# Designing a minibinder for a Bacillus DUF2187 protein

The target is a DUF2187 domain-containing protein from Bacillus.

Target sequence: MPKYWSYDINDEVEVNSNAKYGMPSYVGLKGIIIDRINSWQYDYDVLHFTNGEVGRYKESELNLIHKASDTY

Starting binder: MRSLYRLSPEEIRSLRAALAGRPSRRLVERHARRLRRAVREEPDAVSAADRVILRILRPIAPNIDSARLTHGQRELIRARLAAA

Every target–binder structure here is a computed model, and every outcome is a prediction drawn from those models, not a measurement.

## 1. H71->P

Q: What does H71->P, in helix 4 of the starting binder, do?

A: Predicted affinity falls sharply. Binder H71 hydrogen bonds to target E12 and rests against target H66 and Y72, whereas the mutant cannot be placed reliably. Proline offers neither the hydrogen bond nor the flat ring, and it constrains the backbone, any of which could matter. The starting design remains the incumbent, the best so far.

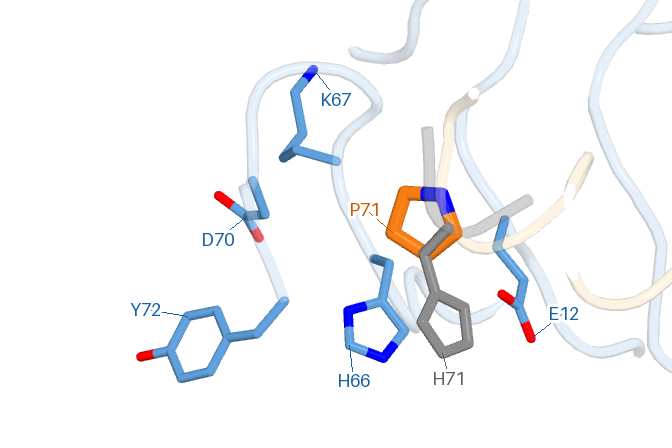
H71->P laid onto the incumbent's pose, with the old side chain gray, the new one orange, and target E12, H66 and Y72 among the residues in blue. Here and below, any dashes link polar atoms that lie close in one sampled model; the description keeps to bonds found in a majority of the models.

## 2. A49->I/R68->Q/Q73->I

Q: How does the binder fare with A49->I/R68->Q/Q73->I?

A: It is expected to be a much weaker binder. A49 in its helix 3 only grazes target L47, R68 in its loop grazes target T71, and Q73 in its helix 4 lies against target N10. The mutant has no dependable docking position. Isoleucine may be a poor partner for the polar N10, but the three effects cannot be separated.

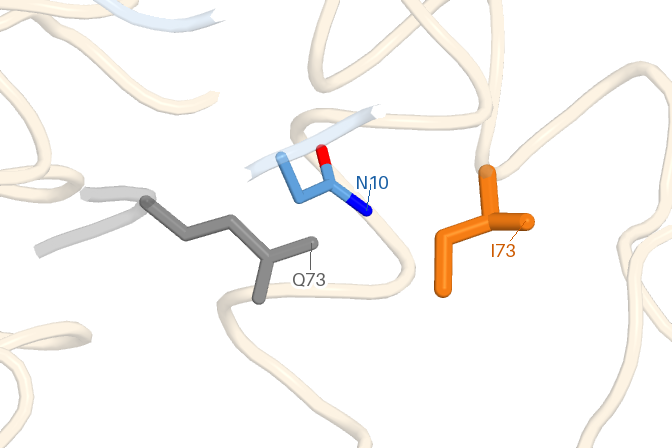
Q73->I laid onto the incumbent's pose, beside target N10.

## 3. A79->W

Q: What follows from A79->W in binder helix 4?

A: The mutation is expected to hurt. The alanine sits against target F49, and with tryptophan the binding arrangement becomes uncertain. Aromatic rings can pair well, but this spot may lack room for one so large.

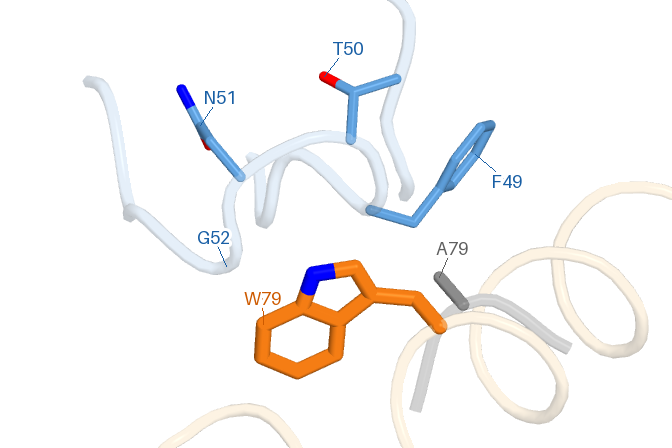
A79->W with target F49, T50, N51 and G52.

## 4. A48->V

Q: Does A48->V in binder helix 3 make a difference?

A: It is predicted to be very damaging. The alanine lies at the edge of contact with target L47 and V54, and the valine mutant finds no convincing fit. Valine's branched side chain may crowd those neighbours or weaken the helix, which it favors less than alanine does.

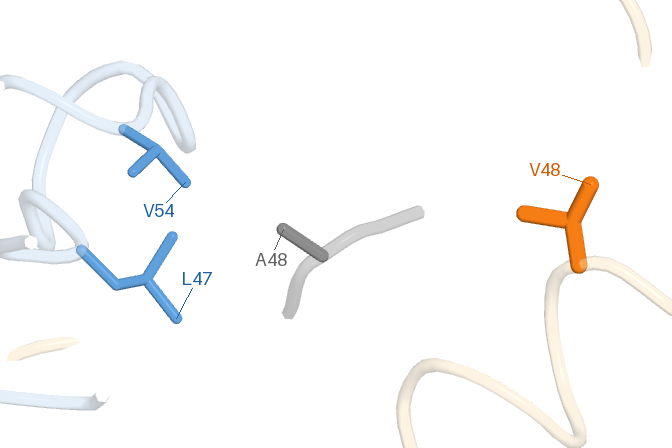
A48->V laid onto the incumbent's pose, near target L47 and V54.

## 5. R55->Y

Q: What is the effect of R55->Y, also in binder helix 3?

A: Predicted affinity falls steeply. The arginine hydrogen bonds to the backbone of I34 in a target strand, while the mutant's placement is unreliable. A rigid tyrosine probably cannot reach that backbone as the long, flexible arginine does.

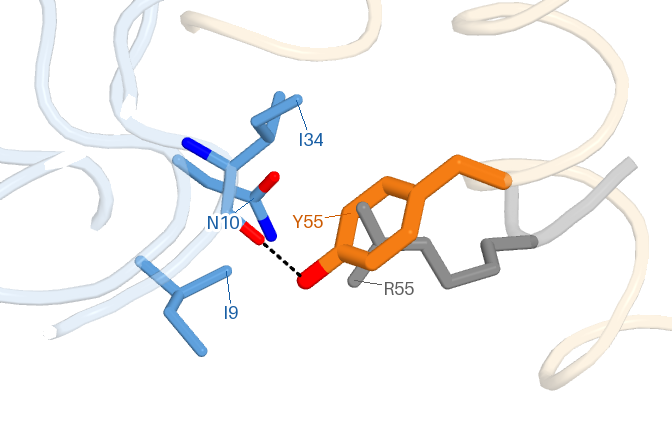
R55->Y with target I9, N10 and I34.

## 6. H71->L/G72->K/E75->R

Q: What happens when binder helix 4 takes H71->L/G72->K/E75->R?

A: The combination is predicted to be very harmful. In the incumbent, H71 hydrogen bonds to target E12, G72 skims target N10, E12, I32 and F49, and E75 leans on target F49. No trustworthy complex emerges for the mutant. Leucine cannot keep the hydrogen bond, and lysine may overfill the glycine's space, though no single mutation can be blamed.

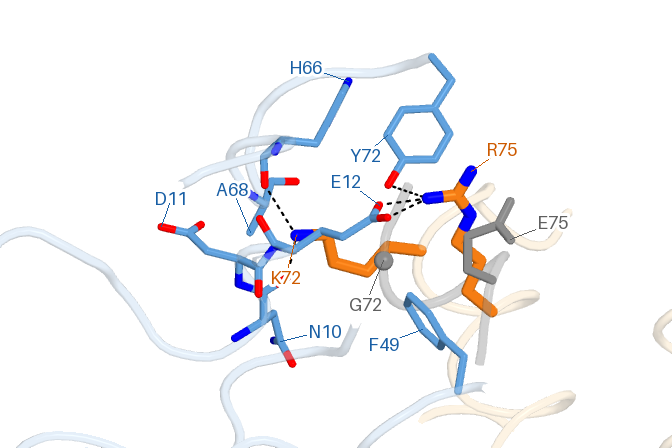
G72->K/E75->R with target residues including N10, E12 and F49.

## 7. L76->M

Q: How does L76->M in binder helix 4 compare with the incumbent?

A: This mutant is expected to be a far weaker binder. The leucine nestles against target L47 and F49, and with methionine the model settles on no clear arrangement. Both side chains are hydrophobic, so the patch seems sensitive to shape too.

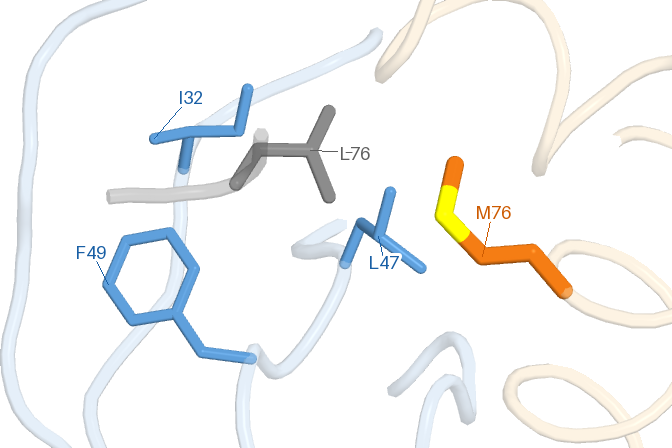
L76->M laid onto the incumbent's pose, with target I32, L47 and F49.

## 8. L76->V

Q: What about L76->V at the same binder position?

A: Predicted affinity again falls a long way. The leucine's contacts with target L47 and F49 give way to an uncertain complex. Valine is shorter and less suited to a helix. Together with the methionine result, this suggests that leucine's reach and branching both count.

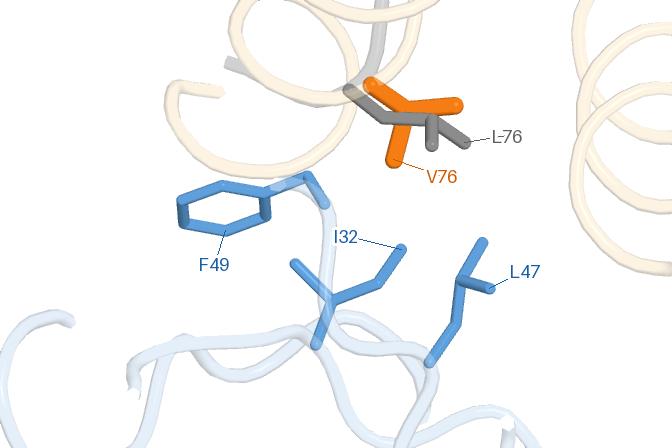
L76->V with target I32, L47 and F49.

## 9. V52->T/T70->S/E75->R

Q: What does V52->T/T70->S/E75->R do to the binder?

A: Predicted affinity rises greatly, and this mutant becomes the incumbent. In helix 3, binder T52 keeps valine's contacts with target I34 and L47. In the loop, binder S70 still meets target A68. In helix 4, binder R75 stays against target F49 and adds a salt bridge to target E12, although it also comes near the positive target K30.

The salt bridge is a plausible source of the gain, but none of these mutations is tested alone. E75->R also appears in mutant 6, so its companions evidently matter.

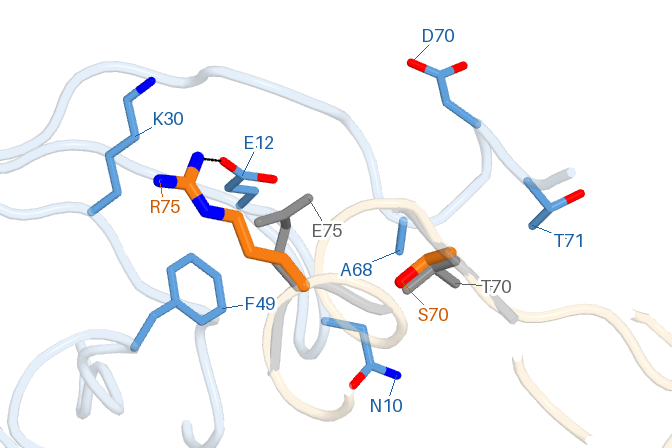
T70->S/E75->R with target residues including E12, K30, F49 and A68.

## 10. A18->V

Q: What comes of adding A18->V in binder helix 1?

A: It is predicted to be helpful and is carried forward. Neither alanine nor valine makes lasting contact with the target here, so the contacts do not explain the gain.

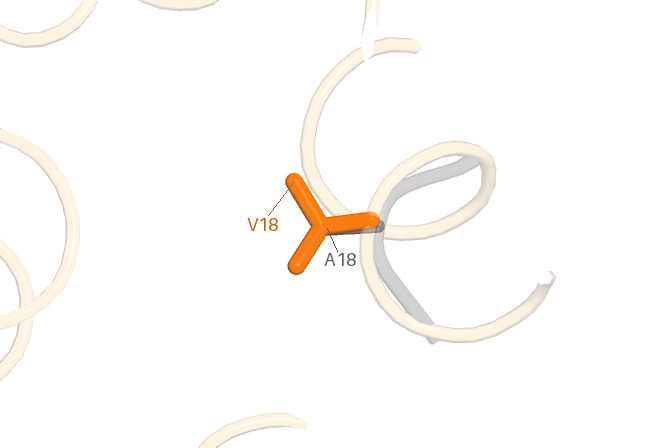
A18->V, with no target residue near enough to draw.

## 11. S70->D

Q: How does S70->D in the binder loop turn out?

A: It is expected to hurt badly. The serine touches target A68, and the aspartate keeps that contact while touching and hydrogen bonding to target N10. Binder H71 also gains a backbone hydrogen bond with target A68, and binder L76 reaches target I32.

However, binder T52 loses its contact with target I34, binder R55 loses its bond to that residue's backbone, and binder L69 loses its backbone bond with target Y72. The binder appears to shift, trading established anchors for less useful ones.

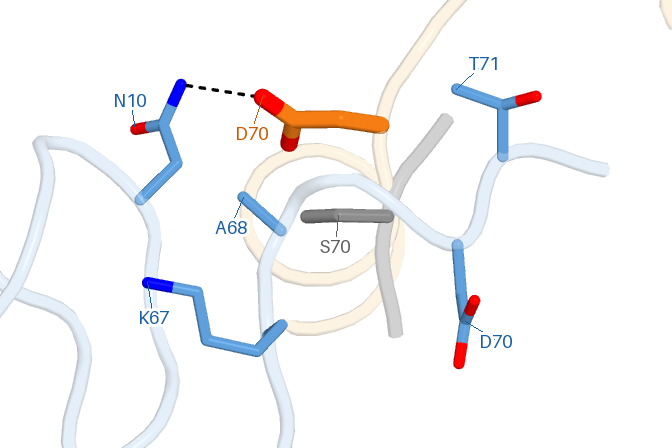
S70->D with target N10, K67, A68, D70 and T71.

## 12. S70->R

Q: What does the opposite charge, S70->R, do there?

A: This too is predicted to be highly damaging. Where serine fits beside target A68, arginine leaves the binder without a well-defined position. Since both charges fare poorly, the site probably prefers a small, neutral side chain.

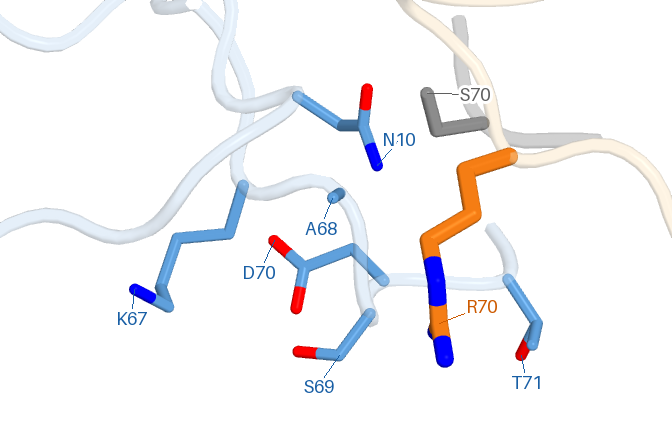
S70->R with target residues including N10, K67, A68 and D70.

## 13. R68->Q

Q: What is the result of R68->Q alone in the binder loop?

A: It is predicted to be harmless but no advantage, so the incumbent keeps R68. In this incumbent, the arginine touches and hydrogen bonds to target T71. Glutamine preserves a bond to T71 and lies against target Y72 instead, which may be an even trade. This hints that the isoleucines cause mutant 2's loss, though that mutant has a different background.

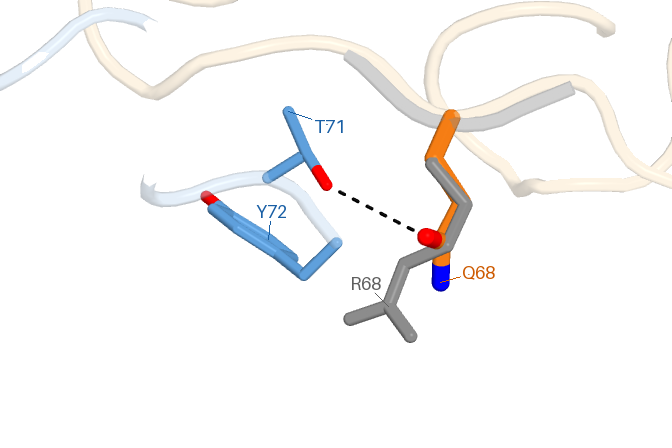
R68->Q with target T71 and Y72.

## 14. L69->V/R74->Q/R78->V

Q: How does the binder respond to L69->V/R74->Q/R78->V?

A: Predicted affinity falls heavily. All three original residues lie by target Y72: binder L69, in the loop, bonds to it backbone to backbone, while in binder helix 4, R74 rests on it and bonds to its backbone, and R78 just brushes it. The mutant cannot be docked with confidence. A loosened hold on this tyrosine is a likely cause, with each mutation's share unknown.

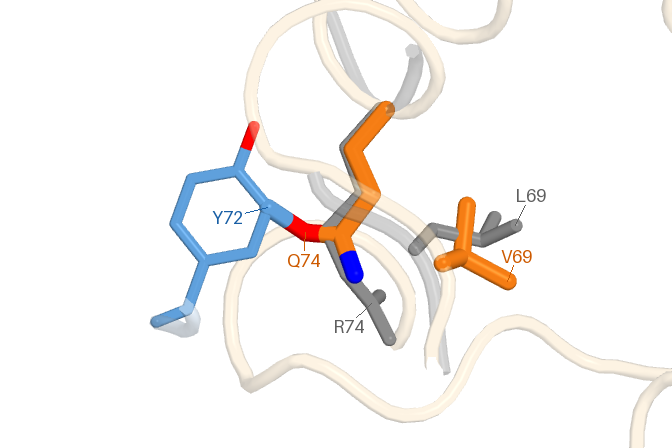
L69->V/R74->Q with target Y72.

## 15. G72->A

Q: What does G72->A in binder helix 4 change?

A: The mutant is expected to be a stronger binder and becomes the incumbent. The glycine makes only glancing contact with target N10, E12, I32 and F49, whereas alanine settles against E12 and I32. Its methyl group probably fills a small gap and may steady the helix. A small gap would also fit the poor showing of mutant 6, which has lysine here.

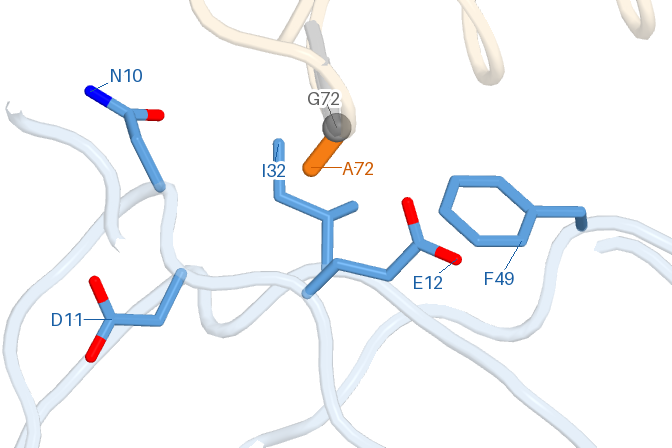
G72->A with target N10, D11, E12, I32 and F49.

## 16. R74->K

Q: What happens with R74->K in binder helix 4?

A: Predicted affinity falls. The arginine lies against target Y72 and bonds to its backbone, but lysine holds no consistent contact. Binder R68 also loses its packing and hydrogen bonds with target T71. There are gains, as binder T52 meets target L47 and binder H71 and Q73 bond to target E12 and N10 respectively, but these apparently do not compensate. Arginine's flat, hydrogen-bonding tip seems to supply something that charge alone does not.

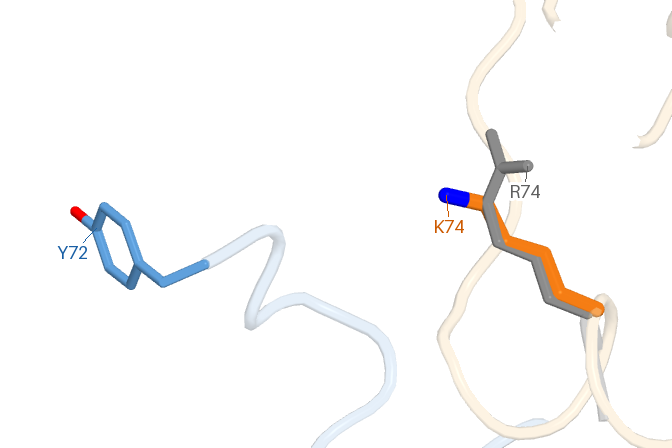
R74->K with target Y72.

## 17. S70->R/R74->F/L76->S

Q: Where does S70->R/R74->F/L76->S leave the binder?

A: It is expected to be far weaker. In the incumbent, S70 bonds to the backbone of target N10 and touches target A68, R74 holds target Y72, and L76 covers target L47 and F49. The mutant yields no reliable complex. Single mutations at each position are already predicted to be harmful, so all three could contribute.

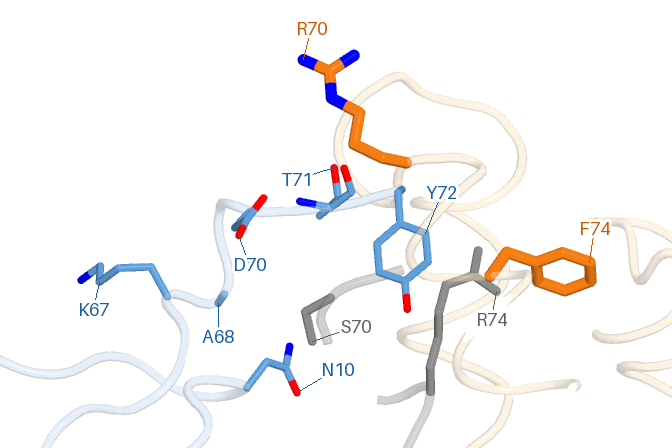
S70->R/R74->F laid onto the incumbent's pose, with target residues including N10, A68 and Y72.

## The resulting design

The best design is mutant 15, which carries A18->V/V52->T/T70->S/G72->A/E75->R. Its interface is modelled with confidence, and it is expected to be a much stronger binder than the start.

Final binder: MRSLYRLSPEEIRSLRAVLAGRPSRRLVERHARRLRRAVREEPDAVSAADRTILRILRPIAPNIDSARLSHAQRRLIRARLAAA

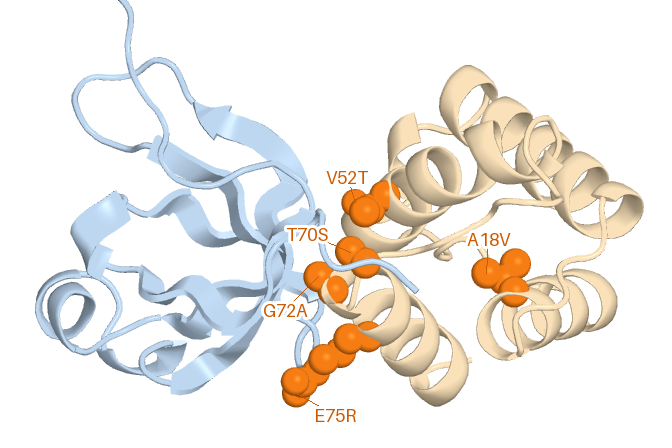
The final complex, with the target pale blue, the binder pale orange and the side chains that differ from the start as orange spheres.

## What this target wants from a binder

The predictions favor a close fit between binder helix 4 and the target surface around E12, I32, L47 and F49. On the binder, that means leucine at 76, alanine at 72 and 79, and probably arginine at 75 to pair with target E12. Binder H71, against target H66 and Y72, and binder Q73, against target N10, look worth keeping, though they are tested only by proline or in combinations.

The target's tail is held largely by hydrogen bonds. Here the models favor binder R74, an intact backbone bond from binder L69, and arginine or glutamine at binder position 68. Binder position 70 suits a small, neutral residue such as serine. In binder helix 3, T52 and R55 hold target I34, and alanine is preferred to valine at 48.

The changes to avoid in the binder, according to these predictions, are charge at 70, proline at 71, added bulk at 48 or 79, and tyrosine at 55. Even conservative swaps at 74 and 76 are predicted to cost affinity.